Q: What surface of the target does the binder cover?

A: The target is small ubiquitin-related modifier 2-like from Salvia hispanica, possibly just one domain of it. The binder, a nanobody, lies across several strands and their adjoining loops, a surface mixing charged and hydrophobic side chains. Every structure here is modelled, and every effect on binding comes from calculation rather than experiment.

Q: The target sequence is MADAKIEISFKNQAGEQMYVRVKVSTEIKRLLKSYCIQKHLEYGTVDFYLEGIRVPRIGTIGQAGLKDDDIIDVVAPVFGGGPSNPSC

The starting nanobody is EVQLVESGGGVVQPGGSLRLSCAASGSISSFDMMAWYRQAPGKQRELVALILSDGRTASADSVKGRFTISRVNAKDTVYLQMNSLRPEDTALYYCYMGRPFGRTLYRYWGQGTLVTVSS

Co-folded model of the target and the binder:
């Protein structure tokens, strides 16, 4: 059984890292939602990337290929504008 | 089977500007996410900026206000406008495009274009 634990981190757009120790058998959705709860974020408002790969929302940490010392990029994309987007 | 070719890198003085281009050999409208990453010597590759298929963007705070990602779907090209360059922006810059398919992520990386900021 895969009861091994790894330590990973989340790095937000400000460069702040939060470290988490998890079992490789942990569901990745639980991990991502837990991060959002701790950071007072809505789960659906952020995206998660591992070295250019969108972290899937289903499956386990091990199935997603996460390894010890991996850094997950956390971003909140916004509509960015050309100059023709006056909210008026 | 999609190939990405970056261009626009070079040597520039601090405070200068560069515009990186990433030309795709196929339609970029089929990708969920397009991005620029960079890797400086001795450091891990880091996300610089991304643009999603619906036009939303995000960037690292360290480049916010200085770098702008954009795309022109008709040219199958993604750009990174880099202003107010600093020596710490020196890195190899990679274009990335990805789309999920079931449990498989189809991902494409360019070979990189070097940006050197020094006097």
């Amino acid at each position: 059984m895969a009861d091994a634990k790894i330590e990973i981190s989340f790095k937000n757009q400000a460069g702040e890292q939060m470290y988490v120790r998890v079992k490789v058998s942990t569901e990745i959705k639980r991990l991502l939602k837990s991060y959002c709860i701790q950071k007072h974020l809505e789960y659906g408002t952020v995206d998660f990337y591992l070295e250019g790969i969108r972290v899937p929302r289903i499956g386990t940490i091990g199935q997603a290929g996460l390894k010890d010392d991996d850094i997950i990029d956390v971003v909140a994309p916004v509509f960015g504008g050309g100059p023709s987007n006056p909210s008026c | 089977e999609v190939q990405l070719v970056e261009s626009g890198g070079g040597v520039v003085q601090p405070g200068g500007s560069l515009r990186l281009s990433c030309a795709a050999s196929g339609s970029i409208s089929s990708f969920d996410m397009m991005a620029w990453y960079r890797q400086a010597p001795g450091k891990q590759r880091e996300l610089v900026a991304l643009i999603l298929s619906d036009g939303r963007t995000a960037s690292a705070d360290s480049v916010k206000g200085r770098f702008t990602i954009s795309r022109v779907n008709a040219k199958d090209t993604v750009y990174l406008q880099m202003n107010s360059l600093r020596p710490e922006d020196t890195a190899l810059y990679y274009c990335y495009m990805g789309r999920p398919f079931g449990r498989t992520l189809y991902r494409y990386w360019g070979q990189g274009t070097l940006v050197t900021v020094s006097s």

Numbering is sequential along each chain, with no antibody scheme. What does M33Y do in CDR1?

A: Predicted affinity rises. The binder's Met33 lay against the target's Tyr49, and the tyrosine covers target Gly52 as well. A flat ring plausibly suits a patch made of another ring and exposed glycine backbone. Nearby, binder Arg107 gains a salt bridge to target Glu51, while binder Tyr37 loses its hydrogen bond to Gly52. This mutant becomes the current lead.

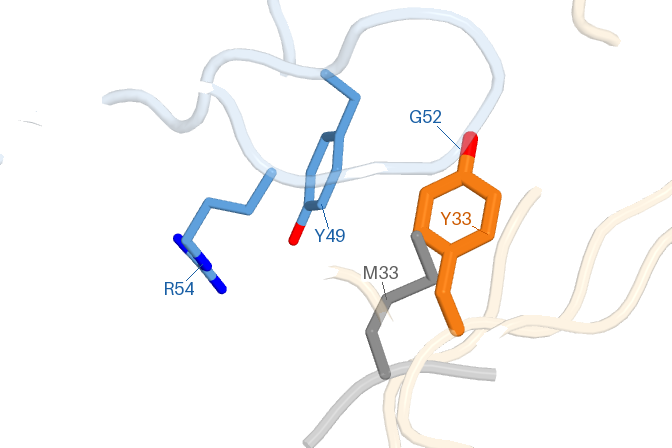
M33Y near target Tyr49, Gly52 and Arg54, with the old side chain gray, the new one orange and target residues blue. These views use one predicted model apiece and draw its polar contacts as dashes; only those that persist from model to model count as bonds in the text.

Q: What about Y33R at the same position?

A: It ranks far lower. The ring against target Tyr49 and Gly52 is gone, and no reliable binding arrangement emerges, so the arginine's contacts are unknown. A flexible, charged chain may be a poor replacement on this patch.

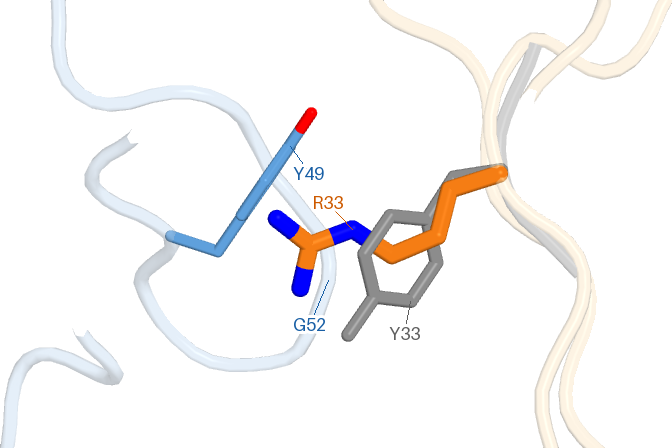
Y33R laid onto the earlier design's pose, beside target Tyr49 and Gly52.

Q: How does Y96F, at the base of CDR3, fare?

A: Predicted affinity is essentially unchanged. Binder Tyr96 hydrogen-bonded to the backbone of target Glu51 and touched Gly52, whereas phenylalanine simply rests against both. The hydroxyl seems to add little overall, and the current lead stays.

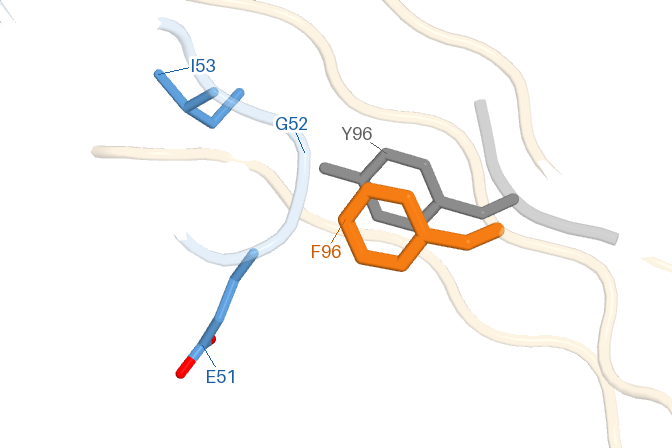
Y96F beside target Glu51, Gly52 and Ile53.

Q: And Y96L?

A: Predicted affinity rises sharply. Leucine keeps only a contact with target Glu51, and the binder's Arg107 salt bridge disappears, but the framework gains. Binder Tyr37 hydrogen-bonds to target Asp73, binder Leu47 leans on that same residue, and binder Glu46 forms a salt bridge with target Lys11. Removing the bulky ring probably lets the framework settle against the strands. The current lead now carries M33Y/Y96L.

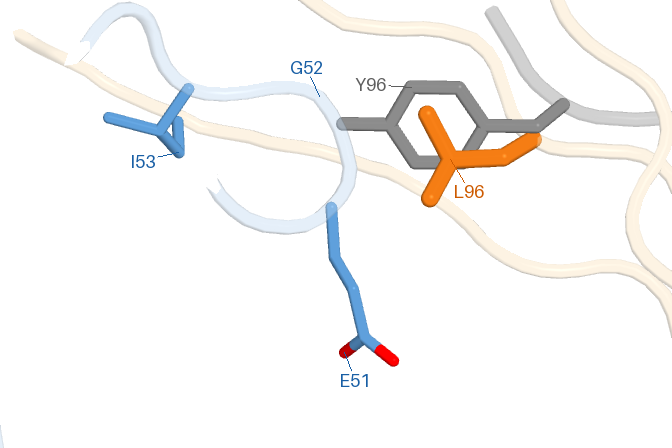
Y96L beside target Glu51, Gly52 and Ile53.

Q: What happens with Y33M on this background?

A: The reversion is computed to be unfavorable. Methionine reaches target Tyr49 and Gly52, as tyrosine did, but binder Pro100 loses its hold on target Tyr49, Ile53 and Arg54. Binder Arg56 also comes close to the like-charged target Arg54. The rigid ring may support the surrounding loops better, and Tyr33 is kept.

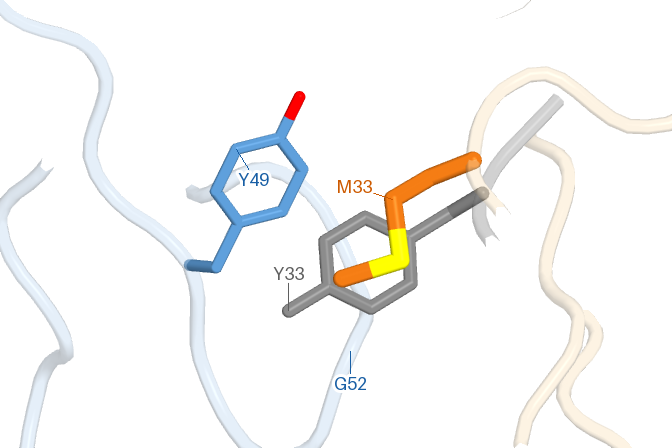
Y33M next to target Tyr49 and Gly52.

Q: What does P100I do in CDR3?

A: This mutant ranks far lower. The binder's proline nestled against target Tyr49, Ile53 and Arg54, with a backbone hydrogen bond to Arg54. Isoleucine makes no consistent contact. Proline restricts the backbone, so it may have held the loop in a shape that hydrophobicity alone cannot supply.

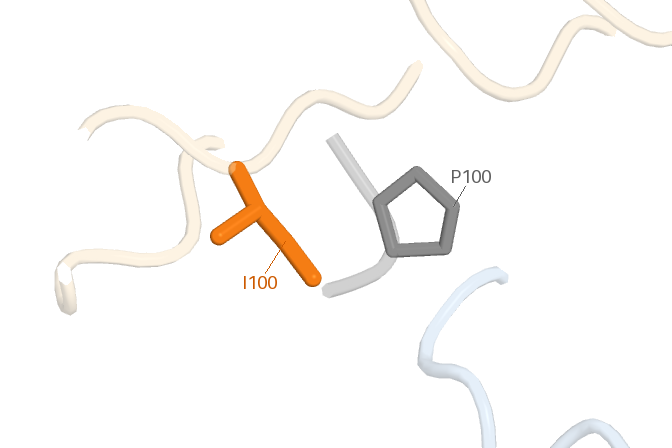
P100I with the old binder laid onto the new pose, and no target residue near enough to draw.

Q: How about Y33M/R56D/F101Y, one substitution in each CDR?

A: Predicted affinity falls steeply. Binder Arg56 lay along target Pro77, Val78 and Phe79, and the shorter aspartate misses Phe79. Binder Met33 still touches target Tyr49 and Gly52, while binder Tyr101 keeps the phenylalanine's contact with target Arg54 and adds a hydrogen bond to Tyr49. Y33M was already unfavorable alone. The shortened side chain at 56 may add to the cost, but its effect cannot be separated from that of F101Y.

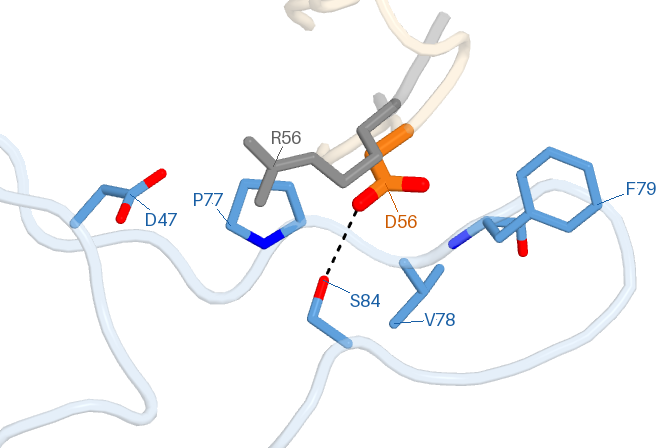
The R56D substitution near target Asp47, Pro77, Val78 and Phe79.

Q: What about D54A in CDR2?

A: It is computed to be strongly unfavorable. Binder Asp54 sat against target Phe79, which alanine only grazes, and binder Pro100 again loses its contacts with target Tyr49, Ile53 and Arg54. Aspartate often stabilizes turns, so it may also shape CDR2, though the contacts don't establish that.

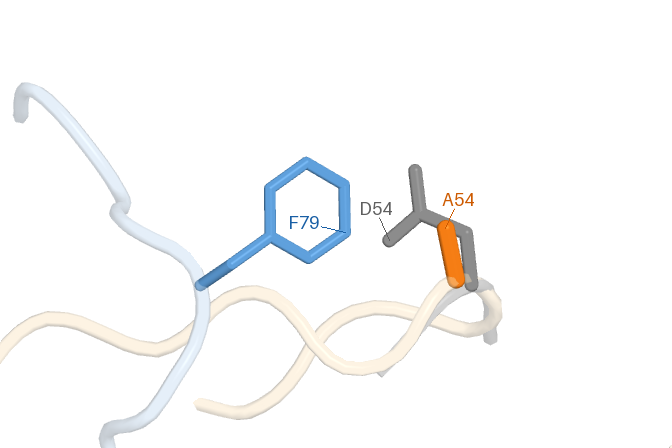
D54A beside target Phe79.

Q: And the binder's L50S?

A: The mutant ranks much lower. Binder Leu50 rested on target Val75, and with serine the complex cannot be modelled with confidence. A small polar group would presumably leave that hydrophobic spot poorly covered.

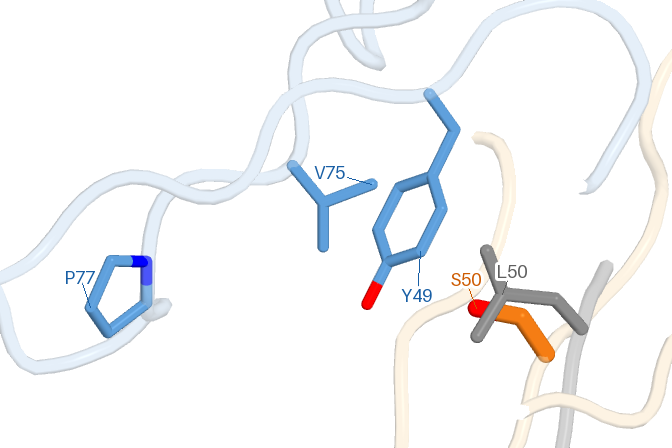
L50S near target Tyr49, Val75 and Pro77.

Q: What comes of L96N/G102R/L105A, all in CDR3?

A: Predicted affinity rises. Where binder Leu96 only touched target Glu51, asparagine hydrogen-bonds to the backbone of Glu51 and Gly52, a natural job for an amide. Binder Ala105 keeps the leucine's contact with target Ile53, and position 102 has no lasting contact as glycine or arginine. Binder Arg107 gains a hydrogen bond to the backbone of target Leu50, although binder Pro100 loses contact with target Tyr49, Ile53 and Arg54. No single substitution can take the credit, and all three join Tyr33 in the current lead.

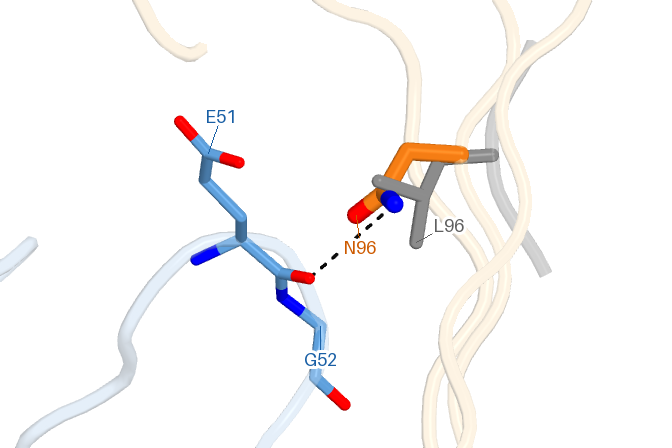
The L96N substitution beside target Glu51 and Gly52.

Q: Does T104S make a difference?

A: It ranks about level with the current lead. Neither threonine nor serine at this CDR3 position engages the target consistently, so the lost methyl group probably matters little. The substitution is not carried forward.

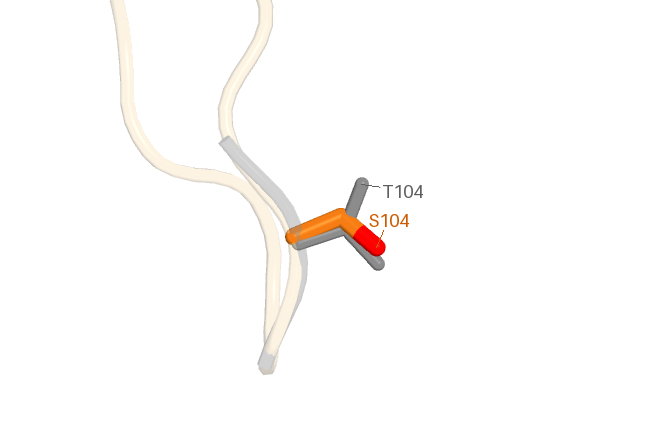
T104S, with no target residue near enough to draw.

Q: What does G98N do in the same loop?

A: Predicted affinity falls. Binder Gly98 only brushed target Gly52 and Ile53, while asparagine touches Gly52 and hydrogen-bonds to the Glu51 backbone. However, binder Tyr37 loses its bond to target Asp73, and binder Gln44 lets go of target Gln17 and Ile71. The added side chain seems to buy local contact by shifting the framework.

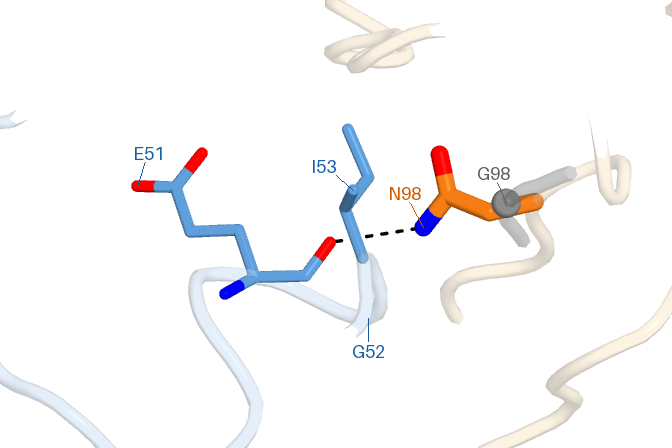
G98N beside target Glu51, Gly52 and Ile53.

Q: How does Y33R fare in the current lead?

A: It is computed to be highly unfavorable. Arginine keeps the tyrosine's contacts with target Tyr49 and Gly52, reaches Ile53 and hydrogen-bonds to the Gly52 backbone. Yet binder Gln44 loses target Gln17 and Ile71, and binder Arg45 loses its salt bridge with target Glu51. More contacts at one position need not mean a better fit overall, and this site appears to prefer the neutral ring.

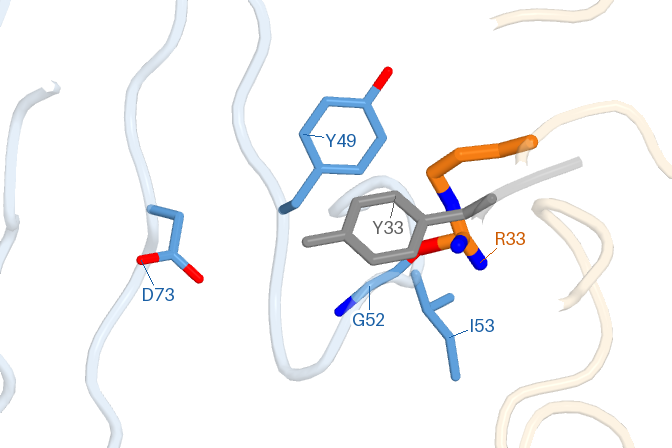
Y33R among target Tyr49, Gly52, Ile53 and Asp73.

Q: What about R56T in CDR2?

A: Predicted affinity falls heavily. Binder Arg56 spanned target Pro77, Val78 and Phe79, and the threonine mutant has no dependable modelled pose. Arginine's long side chain may act as a covering for this hydrophobic stretch, which would also fit the result with aspartate.

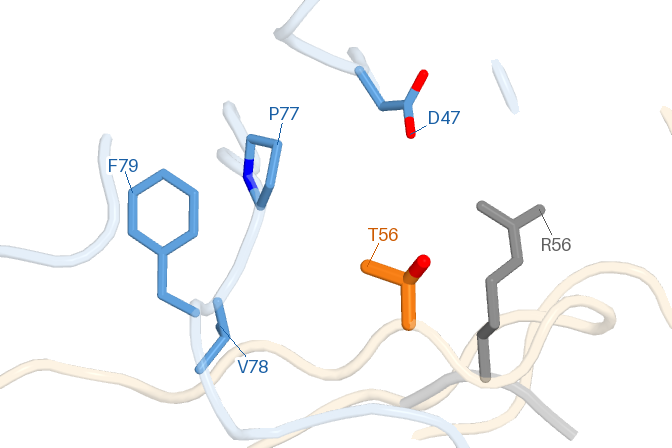
R56T near target Asp47, Pro77, Val78 and Phe79.

Q: And the binder's L52I?

A: It ranks far lower. Binder Leu52 touched both Tyr49 and Pro77 of the target, but isoleucine keeps only Pro77, with binder Leu50 taking up contact with Tyr49. Polar links also go, from binder Gln44 to target Gln17 and from binder Arg45 and Asn96 to target Glu51. The two side chains are the same size, so branching closer to the backbone probably disturbs the fit.

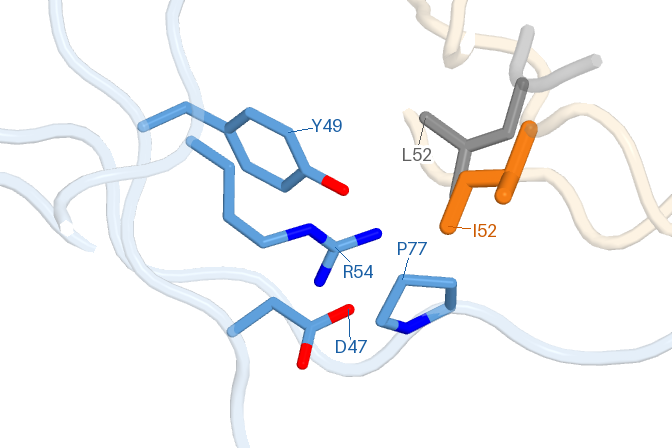
L52I near target Asp47, Tyr49, Arg54 and Pro77.

Q: What happens with G98E?

A: The substitution is computed to be very unfavorable. Glycine made only glancing contact with target Gly52 and Ile53, and glutamate gives no trustworthy pose to inspect. As with asparagine, there may be too little room, and a negative charge near target Glu51 could make matters worse.

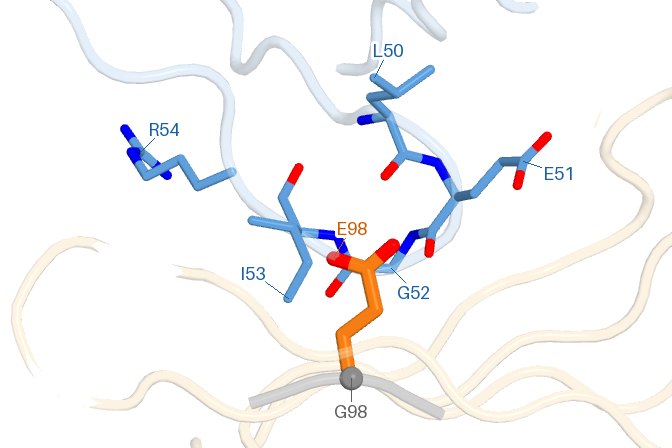
G98E laid onto the earlier design's pose, beside target Leu50, Glu51, Gly52, Ile53 and Arg54.

Q: Which design ranks highest overall?

A: The one carrying M33Y/Y96N/G102R/L105A relative to the start. Its predicted affinity is far above the starting nanobody's, and its interface is modelled with confidence. Its sequence is EVQLVESGGGVVQPGGSLRLSCAASGSISSFDYMAWYRQAPGKQRELVALILSDGRTASADSVKGRFTISRVNAKDTVYLQMNSLRPEDTALYYCNMGRPFRRTAYRYWGQGTLVTVSS

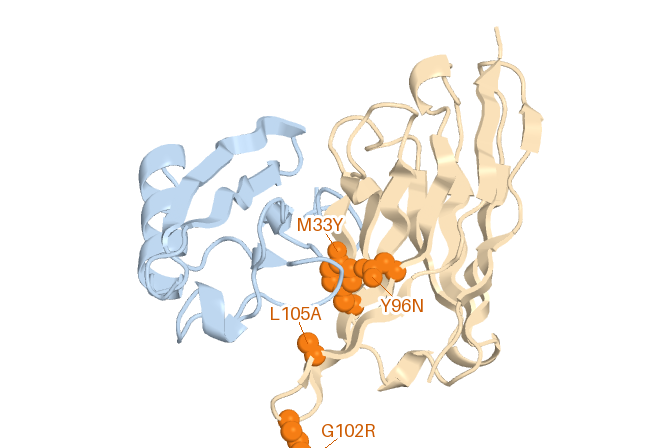
The whole final complex, with the target pale blue, the binder pale orange and side chains that differ from the start as orange spheres.

Q: What does this target want from a binder?

A: Around the target's Tyr49 to Ile53, the predictions favor tyrosine at binder position 33, glycine at 98 and something smaller than an aromatic ring at 96. Leucine serves there, as does asparagine, which bonds to the target backbone but appears only alongside G102R/L105A. Binder Arg107 adds further hydrogen bonds to that backbone.

Along the target's Val75 to Phe79, they favor leucines at binder positions 50 and 52, aspartate at 54 and the long arginine at 56, with the backbone of binder Thr57 bonded to target Val78. The framework supplies polar partners: binder Tyr37 for target Asp73, Gln44 for target Gln17, Arg45 for target Glu51, Glu46 for target Lys11 and Asp61 for the backbone of target Gln13. These were never substituted, so their value is inferred from contacts.

The predictions argue against arginine or methionine at binder position 33, asparagine or glutamate at 98, isoleucine at 52 or in place of Pro100, and shorter side chains at 50, 54 or 56. Above all, they disfavor gaining a local contact at the cost of the framework's hold on the target.